Variants of a minibinder against a FAS1 domain-containing protein

The target was a FAS1 domain-containing protein from Alphaproteobacteria.

Target sequence: MTFKTFLAGTAIALTSTMALAESHAETGNPMVGGAAMFPEKNIVENAVNSADHTTLVAAVQAAGLAETLSGEGPFTVFAPTNAAFEALPEGSVEALLKPENKDRLTEVLTCHVVAANAMSDAISGMIADDGGMHDVETVGGCTFTVSEGDDGTIMITDGQDRTANVTIADVKQSNGVIHVIDTVLLPAVE

Starting binder sequence: SEELEFYLNKILEIMKELLKDYLPGESEELIEEIYEAGKKRLEEMFKMVPANAAKIYYENLKSPKGKTLRTTMIAIAMFAYNDQQ

Computed backbone of the complex, before any changes:
């Protein structure tokens, strides 16, 4: 019968090796920063577990945005890694973090947030519909431009003409989606 | 948990030392007020953080590549203090 041939008891041992890979598949999300990402948890609940996003989470907390990003959404968050933050020019981070510049930090962080549930296939569709480039309005009031590379990688051009790549797409959250990026998006200089 | 509290206390020690270096010449009383504001906000953040992640925050704060995270910890305290004013 199926339970006897279900070698599932013993195949559980085999699928335990595959269950480490399928743990990734069972969540429905890719691993991020060495952590499983659970679609039933919100953006902040998941992001705090990523070893690659400690700076982003700390910045969100400094700006007082954690409660907002834990809200109902939907939100799409383009989440720069710790390495992306370290790649910023040395004065840039210090300027954003001066006490008088909390509004600037908030602007930069909310320029990584779109008030929509934008999975990569929807983004690709918008790019194709607009002839290879599509402008996206963010919660912070910035506009950035999405496009695709030859390999289908989604790229983002920020307000300062810098290009970020989406390195891990479609990390589903209870209140939206995270796309991991390799560059901090900056608003245009006034 | 005891592990979470251990790493949170280590992180708070680092934040206080960072504030002293950031605010040389300010009174110890002011630095303590800023620290206490930052501590409260960091404790709120860590309600969402499991113990294994708290260890990662601590390790990243000590890392040579942790400069931006260290600067952000200063901002947590400074912004928390300014919000109370």
């Amino acid at each position: 019968m199926t339970f006897k041939t279900f070698l599932a008891g013993t195949a559980i041992a085999l699928t335990s090796t595959m269950a480490l890979a399928e743990s990734h598949a069972e969540t429905g999300n890719p691993m991020v920063g060495g952590a499983a990402m659970f679609p039933e948890k919100n953006i902040v609940e998941n992001a705090v577990n990523s070893a690659d996003h400690t700076t982003l989470v700390a910045a969100v907390q400094a700006a007082g945005l954690a409660e907002t990003l834990s809200g109902e959404g939907p939100f799409t968050v383009f989440a720069p890694t710790n390495a992306a933050f370290e790649a910023l020019p040395e004065g840039s981070v210090e300027a954003l973090l001066k006490p008088e510049n909390k509004d600037r930090l908030t602007e930069v962080l909310t320029c990584h947030v779109v008030a929509a549930n934008a999975m990569s296939d929807a983004i690709s569709g918008m790019i194709a519909d607009d002839g290879g480039m599509h402008d996206v309005e963010t919660v912070g009031g910035c506009t950035f431009t999405v496009s695709e590379g030859d390999d289908g990688t989604i790229m983002i051009t920020d307000g300062q003409d810098r290009t970020a790549n989406v390195t891990i797409a479609d990390v589903k959250q209870s209140n939206g989606v995270i796309h991991v990026i390799d560059t901090v998006l900056l608003p245009a200089v006034e | 948990s005891e592990e979470l509290e251990f790493y949170l206390n280590k992180i708070l020690e680092i934040m206080k030392e960072l504030l002293k270096d950031y605010l040389p010449g300010e009174s110890e009383e002011l630095i303590e007020e800023i620290y206490e504001a930052g501590k409260k906000r960091l404790e709120e953040m860590f309600k969402m953080v499991p113990a294994n992640a708290a260890k990662i925050y601590y390790e990243n704060l000590k890392s040579p590549k942790g400069k931006t995270l260290r600067t952000t910890m200063i901002a947590i305290a400074m912004f928390a203090y300014n919000d109370q004013q």

All structures and binding outcomes described here were predicted by computation, and none was measured.

The first mutant, p.Glu44Gln with p.Ala75Leu, was predicted to weaken binding greatly relative to the start. In binder helix 2, position 44 lost a marginal contact with target Gln61, and nearby Arg41 also let go of that residue. Leu75 in binder helix 4 met target Leu97 just as alanine had, so its extra bulk may have displaced the binder without finding new partners.

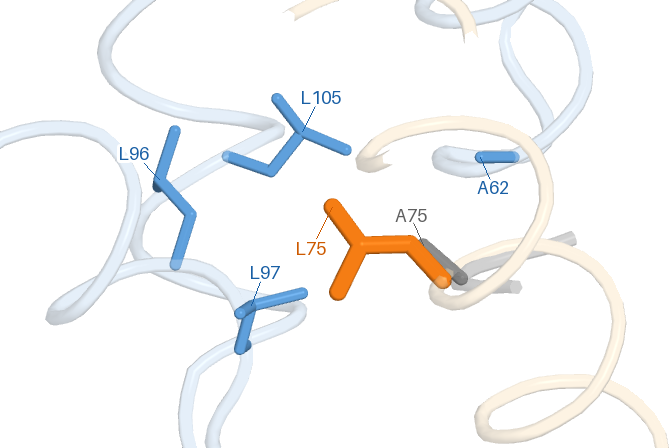
The p.Ala75Leu change, with the old side chain in gray, the new in orange, and target Ala62, Leu96, Leu97 and Leu105 in blue. Only one of the repeated predictions is pictured each time, with dashes for its possible hydrogen bonds; the text follows the consensus of the predictions, so the two can differ.

Combining p.Tyr22Glu and p.Phe79Leu weakened the modelled interaction, and the start remained the incumbent. Binder Phe79, in helix 4, had nestled among target Ala62, Leu97, Lys98, Pro99, Lys102 and Leu105. Leucine reached only Ala62, Pro99 and Lys102, suggesting an underfilled pocket. In binder helix 1, Glu22 gave up tyrosine's light touch on target Pro99.

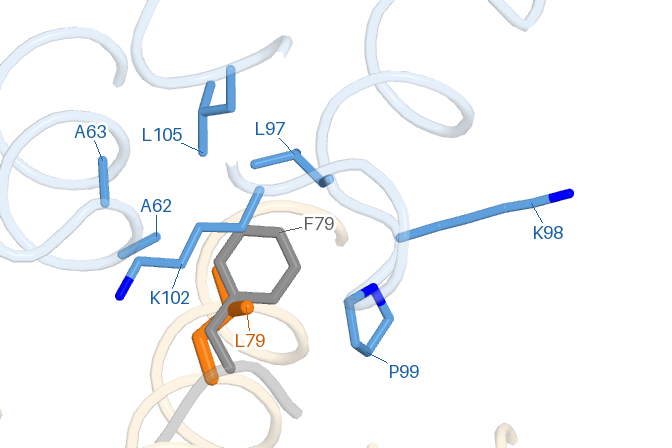
Binder p.Phe79Leu among target Ala62, Leu97, Pro99, Lys102 and Leu105.

The mutant carrying p.Ile56Val and p.Thr68Arg outperformed the start in silico and became the incumbent. Binder Val56, in helix 3, still rested on target Ala51. In binder helix 4, Arg68 traded threonine's packing on target Thr55 and side-chain hydrogen bond to Glu86 for hydrogen bonds to the target backbone at Phe85 and Leu88 and a salt bridge with Glu90. A long cation was plausibly compatible with this acidic stretch, although neither change was tested alone.

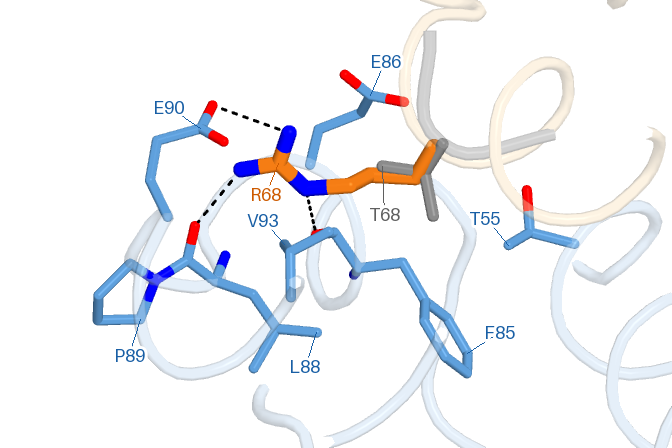
Binder p.Thr68Arg beside target Thr55, Phe85, Glu86, Leu88 and Glu90.

For p.Arg41Ser with p.Thr71Lys, the calculation was strongly unfavorable and gave no reliable placement of the binder. In the incumbent, Arg41 had contacted target Gln61, and Thr71 in helix 4 had lain against target Leu97. A charge beside that leucine could have been costly, but the two changes could not be separated.

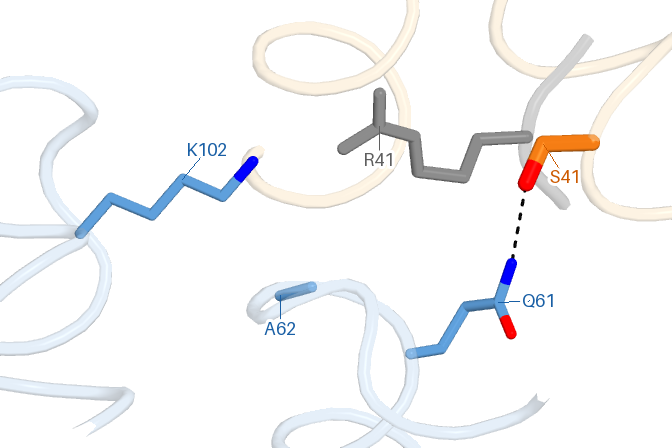
Binder p.Arg41Ser near target Gln61, Ala62 and Lys102.

Together, p.Met45His and p.Phe79Ile were predicted to be highly deleterious. His45 in binder helix 2 preserved methionine's contact with target Gln61, whereas Ile79 retained only target Ala62 and Lys102 from the pocket. The shorter, branched side chain probably could not span the surface that the ring had covered.

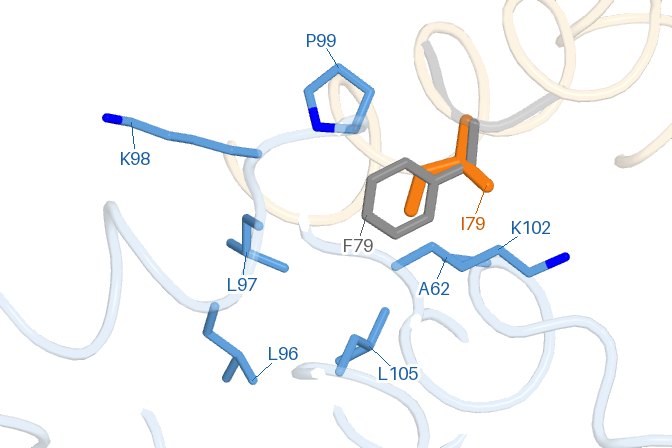
Binder p.Phe79Ile with target Ala62, Lys98, Pro99, Lys102 and Leu105.

With p.Thr71Lys and p.Met78Leu, the modelled interaction became much weaker. The binder docked differently, and these helix 4 positions, formerly against target Leu97 and Pro99 respectively, had no persistent partners. Lys71 had now appeared in two poor mutants, consistent with a charge being unwelcome on this nonpolar patch.

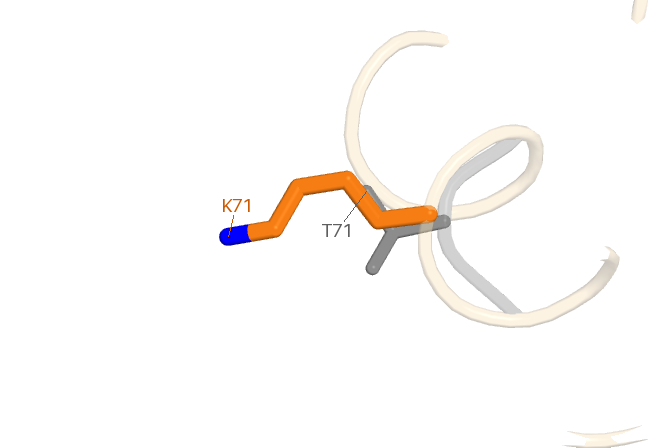
The p.Thr71Lys change, with the old binder overlaid on the new pose and no target residue near enough to draw.

The pair p.Arg68Tyr and p.Leu69Asn underperformed badly in silico, leaving the bound arrangement uncertain. Tyrosine could not reproduce binder Arg68's salt bridge to target Glu90, and asparagine put a polar amide where binder Leu69 had leaned on target Thr54. Either might have undermined the start of helix 4.

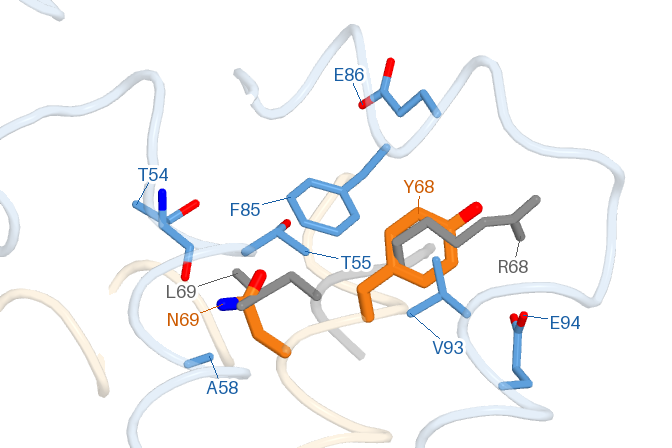
Binder p.Arg68Tyr and p.Leu69Asn near target Thr54, Thr55, Phe85, Glu86 and Val93.

Introducing p.Arg41Lys and p.Gly66Gln was predicted to weaken binding sharply, and no dependable complex emerged. Lysine conserved the charge next to target Gln61, and binder Gly66 had only grazed target Glu86. The old contacts explained little, though the binder loop may have needed glycine's conformational freedom.

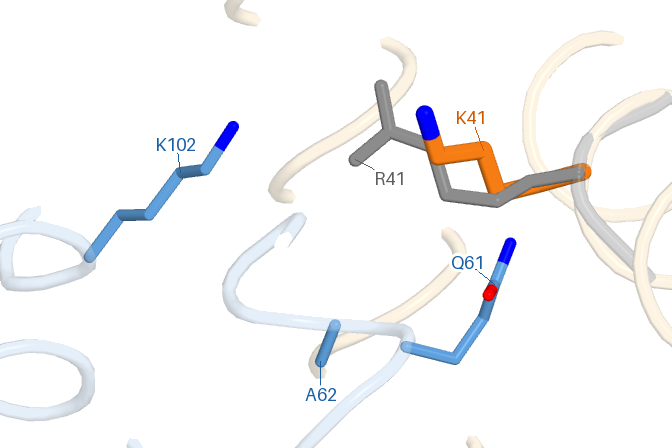
Binder p.Arg41Lys alongside target Gln61, Ala62 and Lys102.

Pairing p.Arg41Lys with p.Phe79Trp was heavily disfavored by the calculation, again without a trustworthy docking. The larger ring might have crowded the pocket around target Pro99 and Leu105, but binder Lys41, shared with the preceding mutant, was also a suspect.

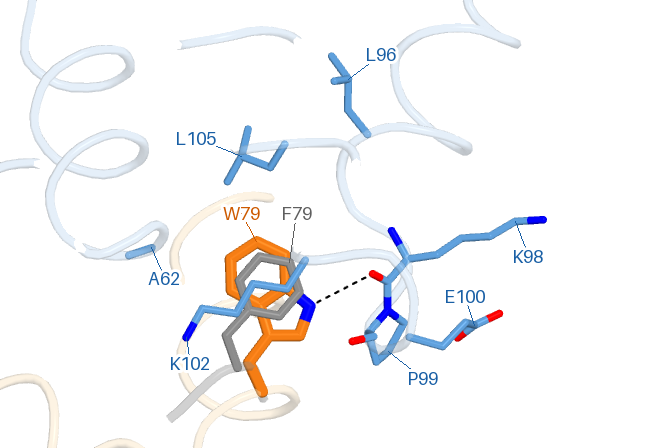
Binder p.Phe79Trp among target Ala62, Lys98, Pro99, Lys102 and Leu105.

The adjacent changes p.Val56Glu and p.Tyr57Ile were predicted to be severely deleterious, and the binder's position could not be established. In the incumbent's helix 3, Val56 had covered target Ala51 and Tyr57 had stretched across target Thr54 and Val57. A carboxylate facing alanine and the loss of a broad ring could each have spoiled this packing.

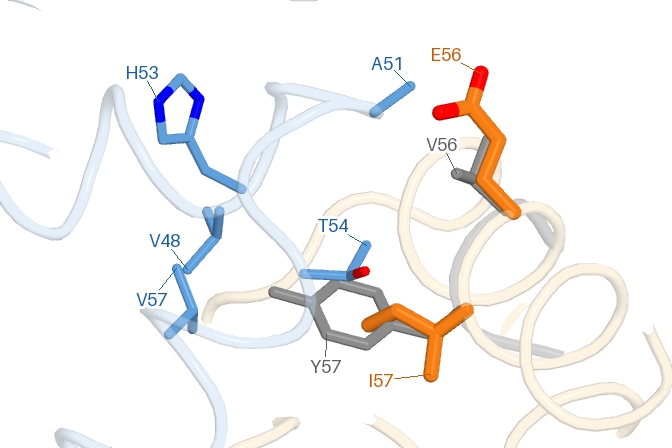
Binder p.Val56Glu and p.Tyr57Ile, overlaid on the incumbent's pose, with target Val48, Ala51, His53, Thr54 and Val57.

The mutant with p.Lys65Tyr and p.Phe79Trp underperformed the incumbent by a wide margin in silico. Binder loop position 65 stayed at the fringe of target Glu86. Trp79 occupied the pocket and even hydrogen-bonded to the backbone of target Lys98, yet binder Tyr22 left target Pro99 and binder Arg41 left target Gln61. Accommodating the indole may have cost contacts elsewhere.

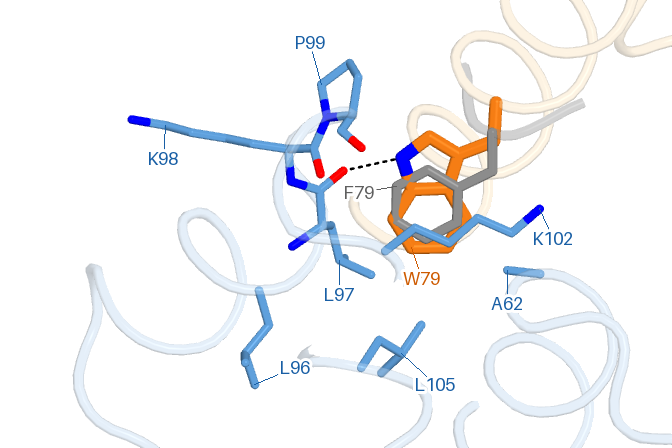
Binder p.Phe79Trp beside target Ala62, Leu97, Lys98, Pro99, Lys102 and Leu105.

Making p.Arg41Ser and p.Arg68Thr was predicted to strengthen binding, and this mutant became the incumbent, with Val56 retained. Binder Ser41 kept the backbone hydrogen bond to target Gln61, added one from its side chain, and removed a positive charge from the neighborhood of target Lys102. Binder Ile76 also came to rest against Gln61. Binder Thr68 surrendered the salt bridge to target Glu90 but recovered its packing on Thr55 and side-chain hydrogen bond to Glu86. Relief of charge repulsion may have helped, though the gain belonged to the pair. Serine's presence here also pointed toward Lys71 as the problem in the earlier Ser41 mutant.

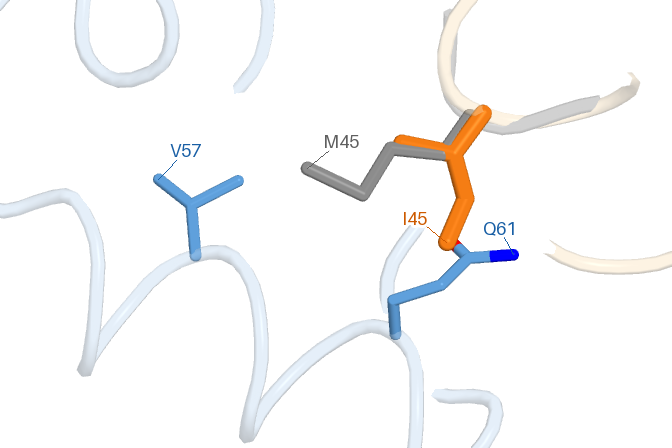
Binder p.Met45Ile, overlaid on the incumbent's pose, with target Val57 and Gln61.



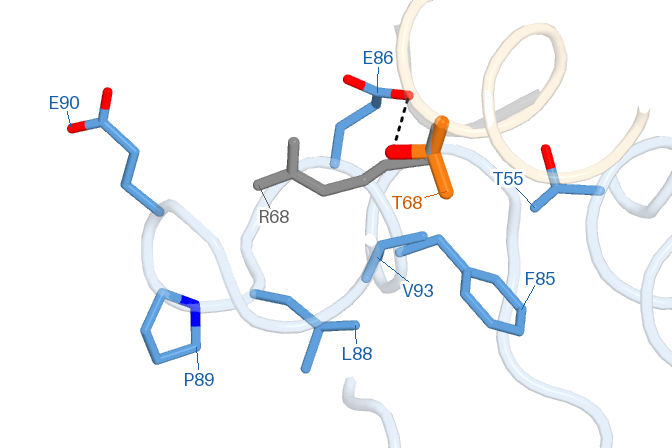
Binder p.Arg68Thr beside target Thr55, Phe85, Glu86, Glu90 and Val93.

Just before that mutant, p.Met45Ile with p.Pro50Ala had been tried on the Val56 and Arg68 incumbent, and the modelled interaction got far weaker, with no settled binding mode. Binder Met45 had touched target Gln61, and binder loop residue Pro50 had touched target Asn49. Isoleucine's shorter reach or the loss of proline's rigidity could have been responsible, and neither change was kept.

On the Ser41 and Val56 incumbent, p.Ala53Met with p.Asn60Ser was predicted to be neutral and was not carried forward. In binder helix 3, Met53 turned a glancing contact with target Asn49 into packing, while Ser60 lost asparagine's hydrogen bonds to target Thr54 and the Ala51 backbone. The gains and losses may have cancelled.

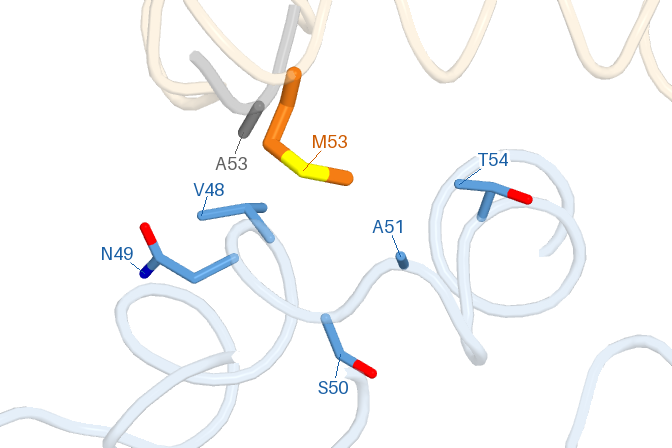
Binder p.Ala53Met near target Val48, Asn49, Ser50, Ala51 and Thr54.

The combination of p.Met45Phe and p.Thr71Leu was strongly disfavored by the calculation. Binder Phe45 extended beyond target Val57 and Gln61 to Val44, Val48 and Ala66, but binder Met48 lost target Val44 and binder Ser41 lost its side-chain hydrogen bond to Gln61. Binder Leu71 kept target Glu94 and lost Leu97. The larger side chains seemed to rearrange the interface at the expense of existing contacts.

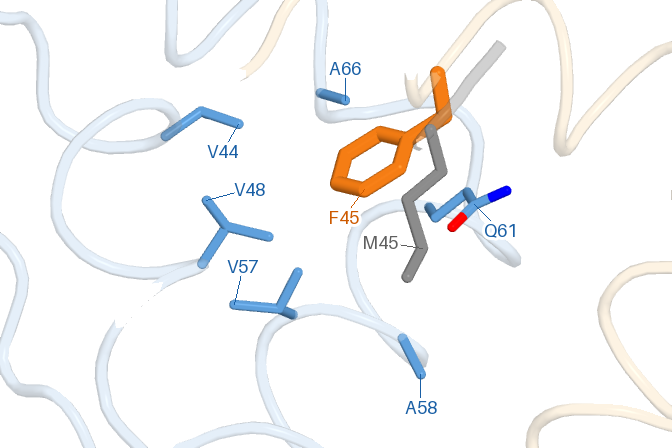
Binder p.Met45Phe among target Val44, Val48, Val57, Gln61 and Ala66.

With p.Tyr57Phe and p.Asn82Lys, the modelled interaction was about unchanged, and the incumbent stood. Binder Phe57 stayed on target Thr54 and exchanged target Val57 for Ala58, suggesting that the hydroxyl was dispensable. Lys82 in binder helix 4 added a hydrogen bond to the backbone of target Pro99, without evident benefit.

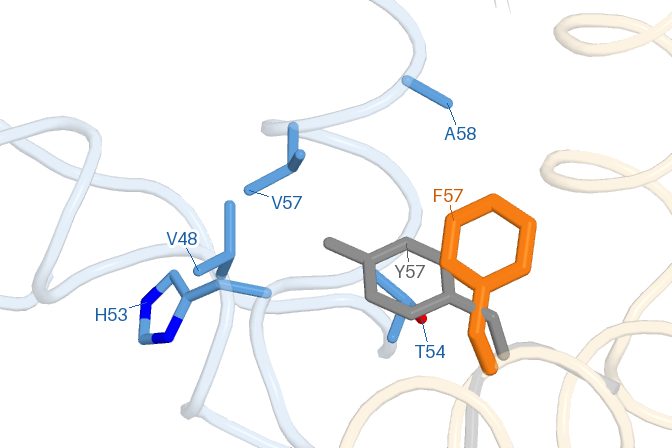
Binder p.Tyr57Phe with target Val48, His53, Thr54, Val57 and Ala58.

The mutant bearing p.Glu44Lys and p.Leu69Ile underperformed in silico. Binder Lys44 found no lasting partner, where glutamate had brushed target Gln61. Binder Ile69 touched target Thr55 as well as Thr54, but backbone hydrogen bonds vanished between binder Asn60 and target Ala51 and between binder Thr68 and target Glu86. Branching close to the backbone may have nudged these neighbors out of place.

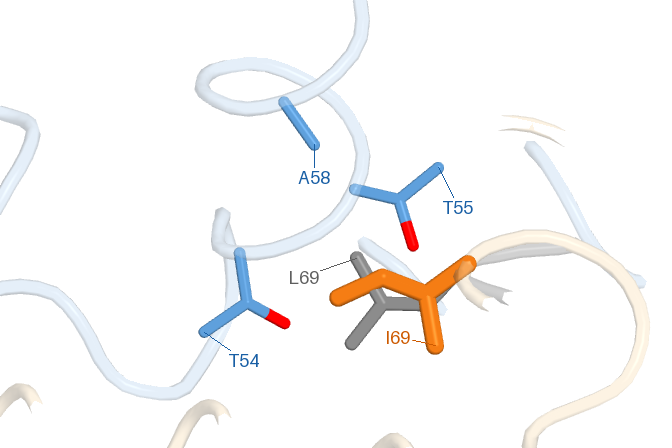
Binder p.Leu69Ile next to target Thr54, Thr55 and Ala58.

Introducing p.Lys65Asn and p.Phe79Lys was predicted to weaken binding. Binder position 65 remained peripheral, while Lys79 held only target Ala62 from the pocket, and binder Asp83 lost its salt bridge to target Lys102. A cation probably suited neither the pocket's nonpolar lining nor the lysines at its rim.

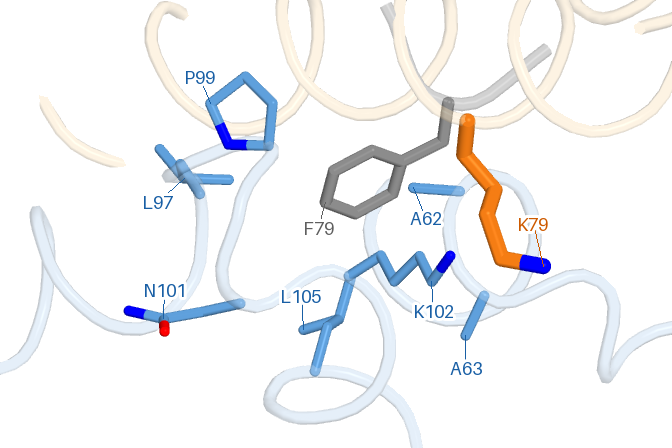
Binder p.Phe79Lys among target Ala62, Leu97, Pro99, Lys102 and Leu105.

The best design overall differed from the start by p.Arg41Ser and p.Ile56Val, position 68 having returned to threonine. It far outperformed the start in silico, and its interface was predicted with confidence.

Final binder sequence: SEELEFYLNKILEIMKELLKDYLPGESEELIEEIYEAGKKSLEEMFKMVPANAAKVYYENLKSPKGKTLRTTMIAIAMFAYNDQQ

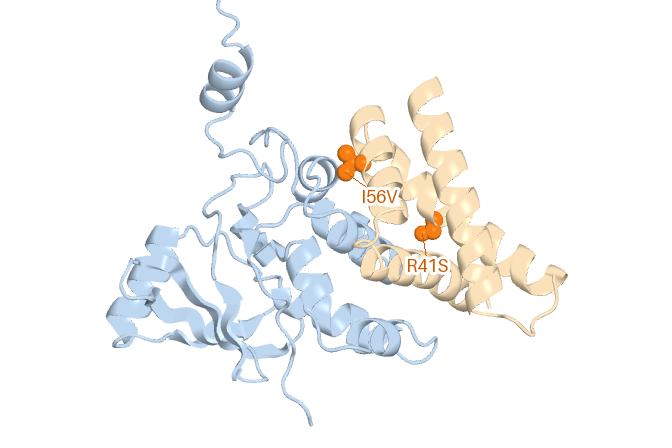
The whole final complex, with the target in pale blue, the binder in pale orange, and binder Ser41 and Val56 as orange spheres.

The predictions favored a binder that laid helix 4 along a largely nonpolar target surface. Phenylalanine was preferred at binder position 79, in the pocket between target Ala62, Pro99 and Leu105, and every mutant with leucine, isoleucine, tryptophan or lysine there fared worse. Compact, uncharged Thr71 and Ala75 faced target Leu97, Leu69 faced target Thr54, and Asp83 paired with target Lys102. Binder position 68 accepted threonine or arginine, both able to hydrogen-bond around target Glu86.

Elsewhere on the binder, the calculations favored a small hydrogen-bonding Ser41 and a flexible Met45 by target Gln61, a nonpolar residue at 56 on target Ala51, and an aromatic ring at 57 on target Thr54. They argued against lysine at 41 or 71, an acid at 56, added bulk at 45, 71 or 75, and replacing loop residues Pro50 or Gly66. Because every mutant carried two changes, each of these single-position preferences remained an inference.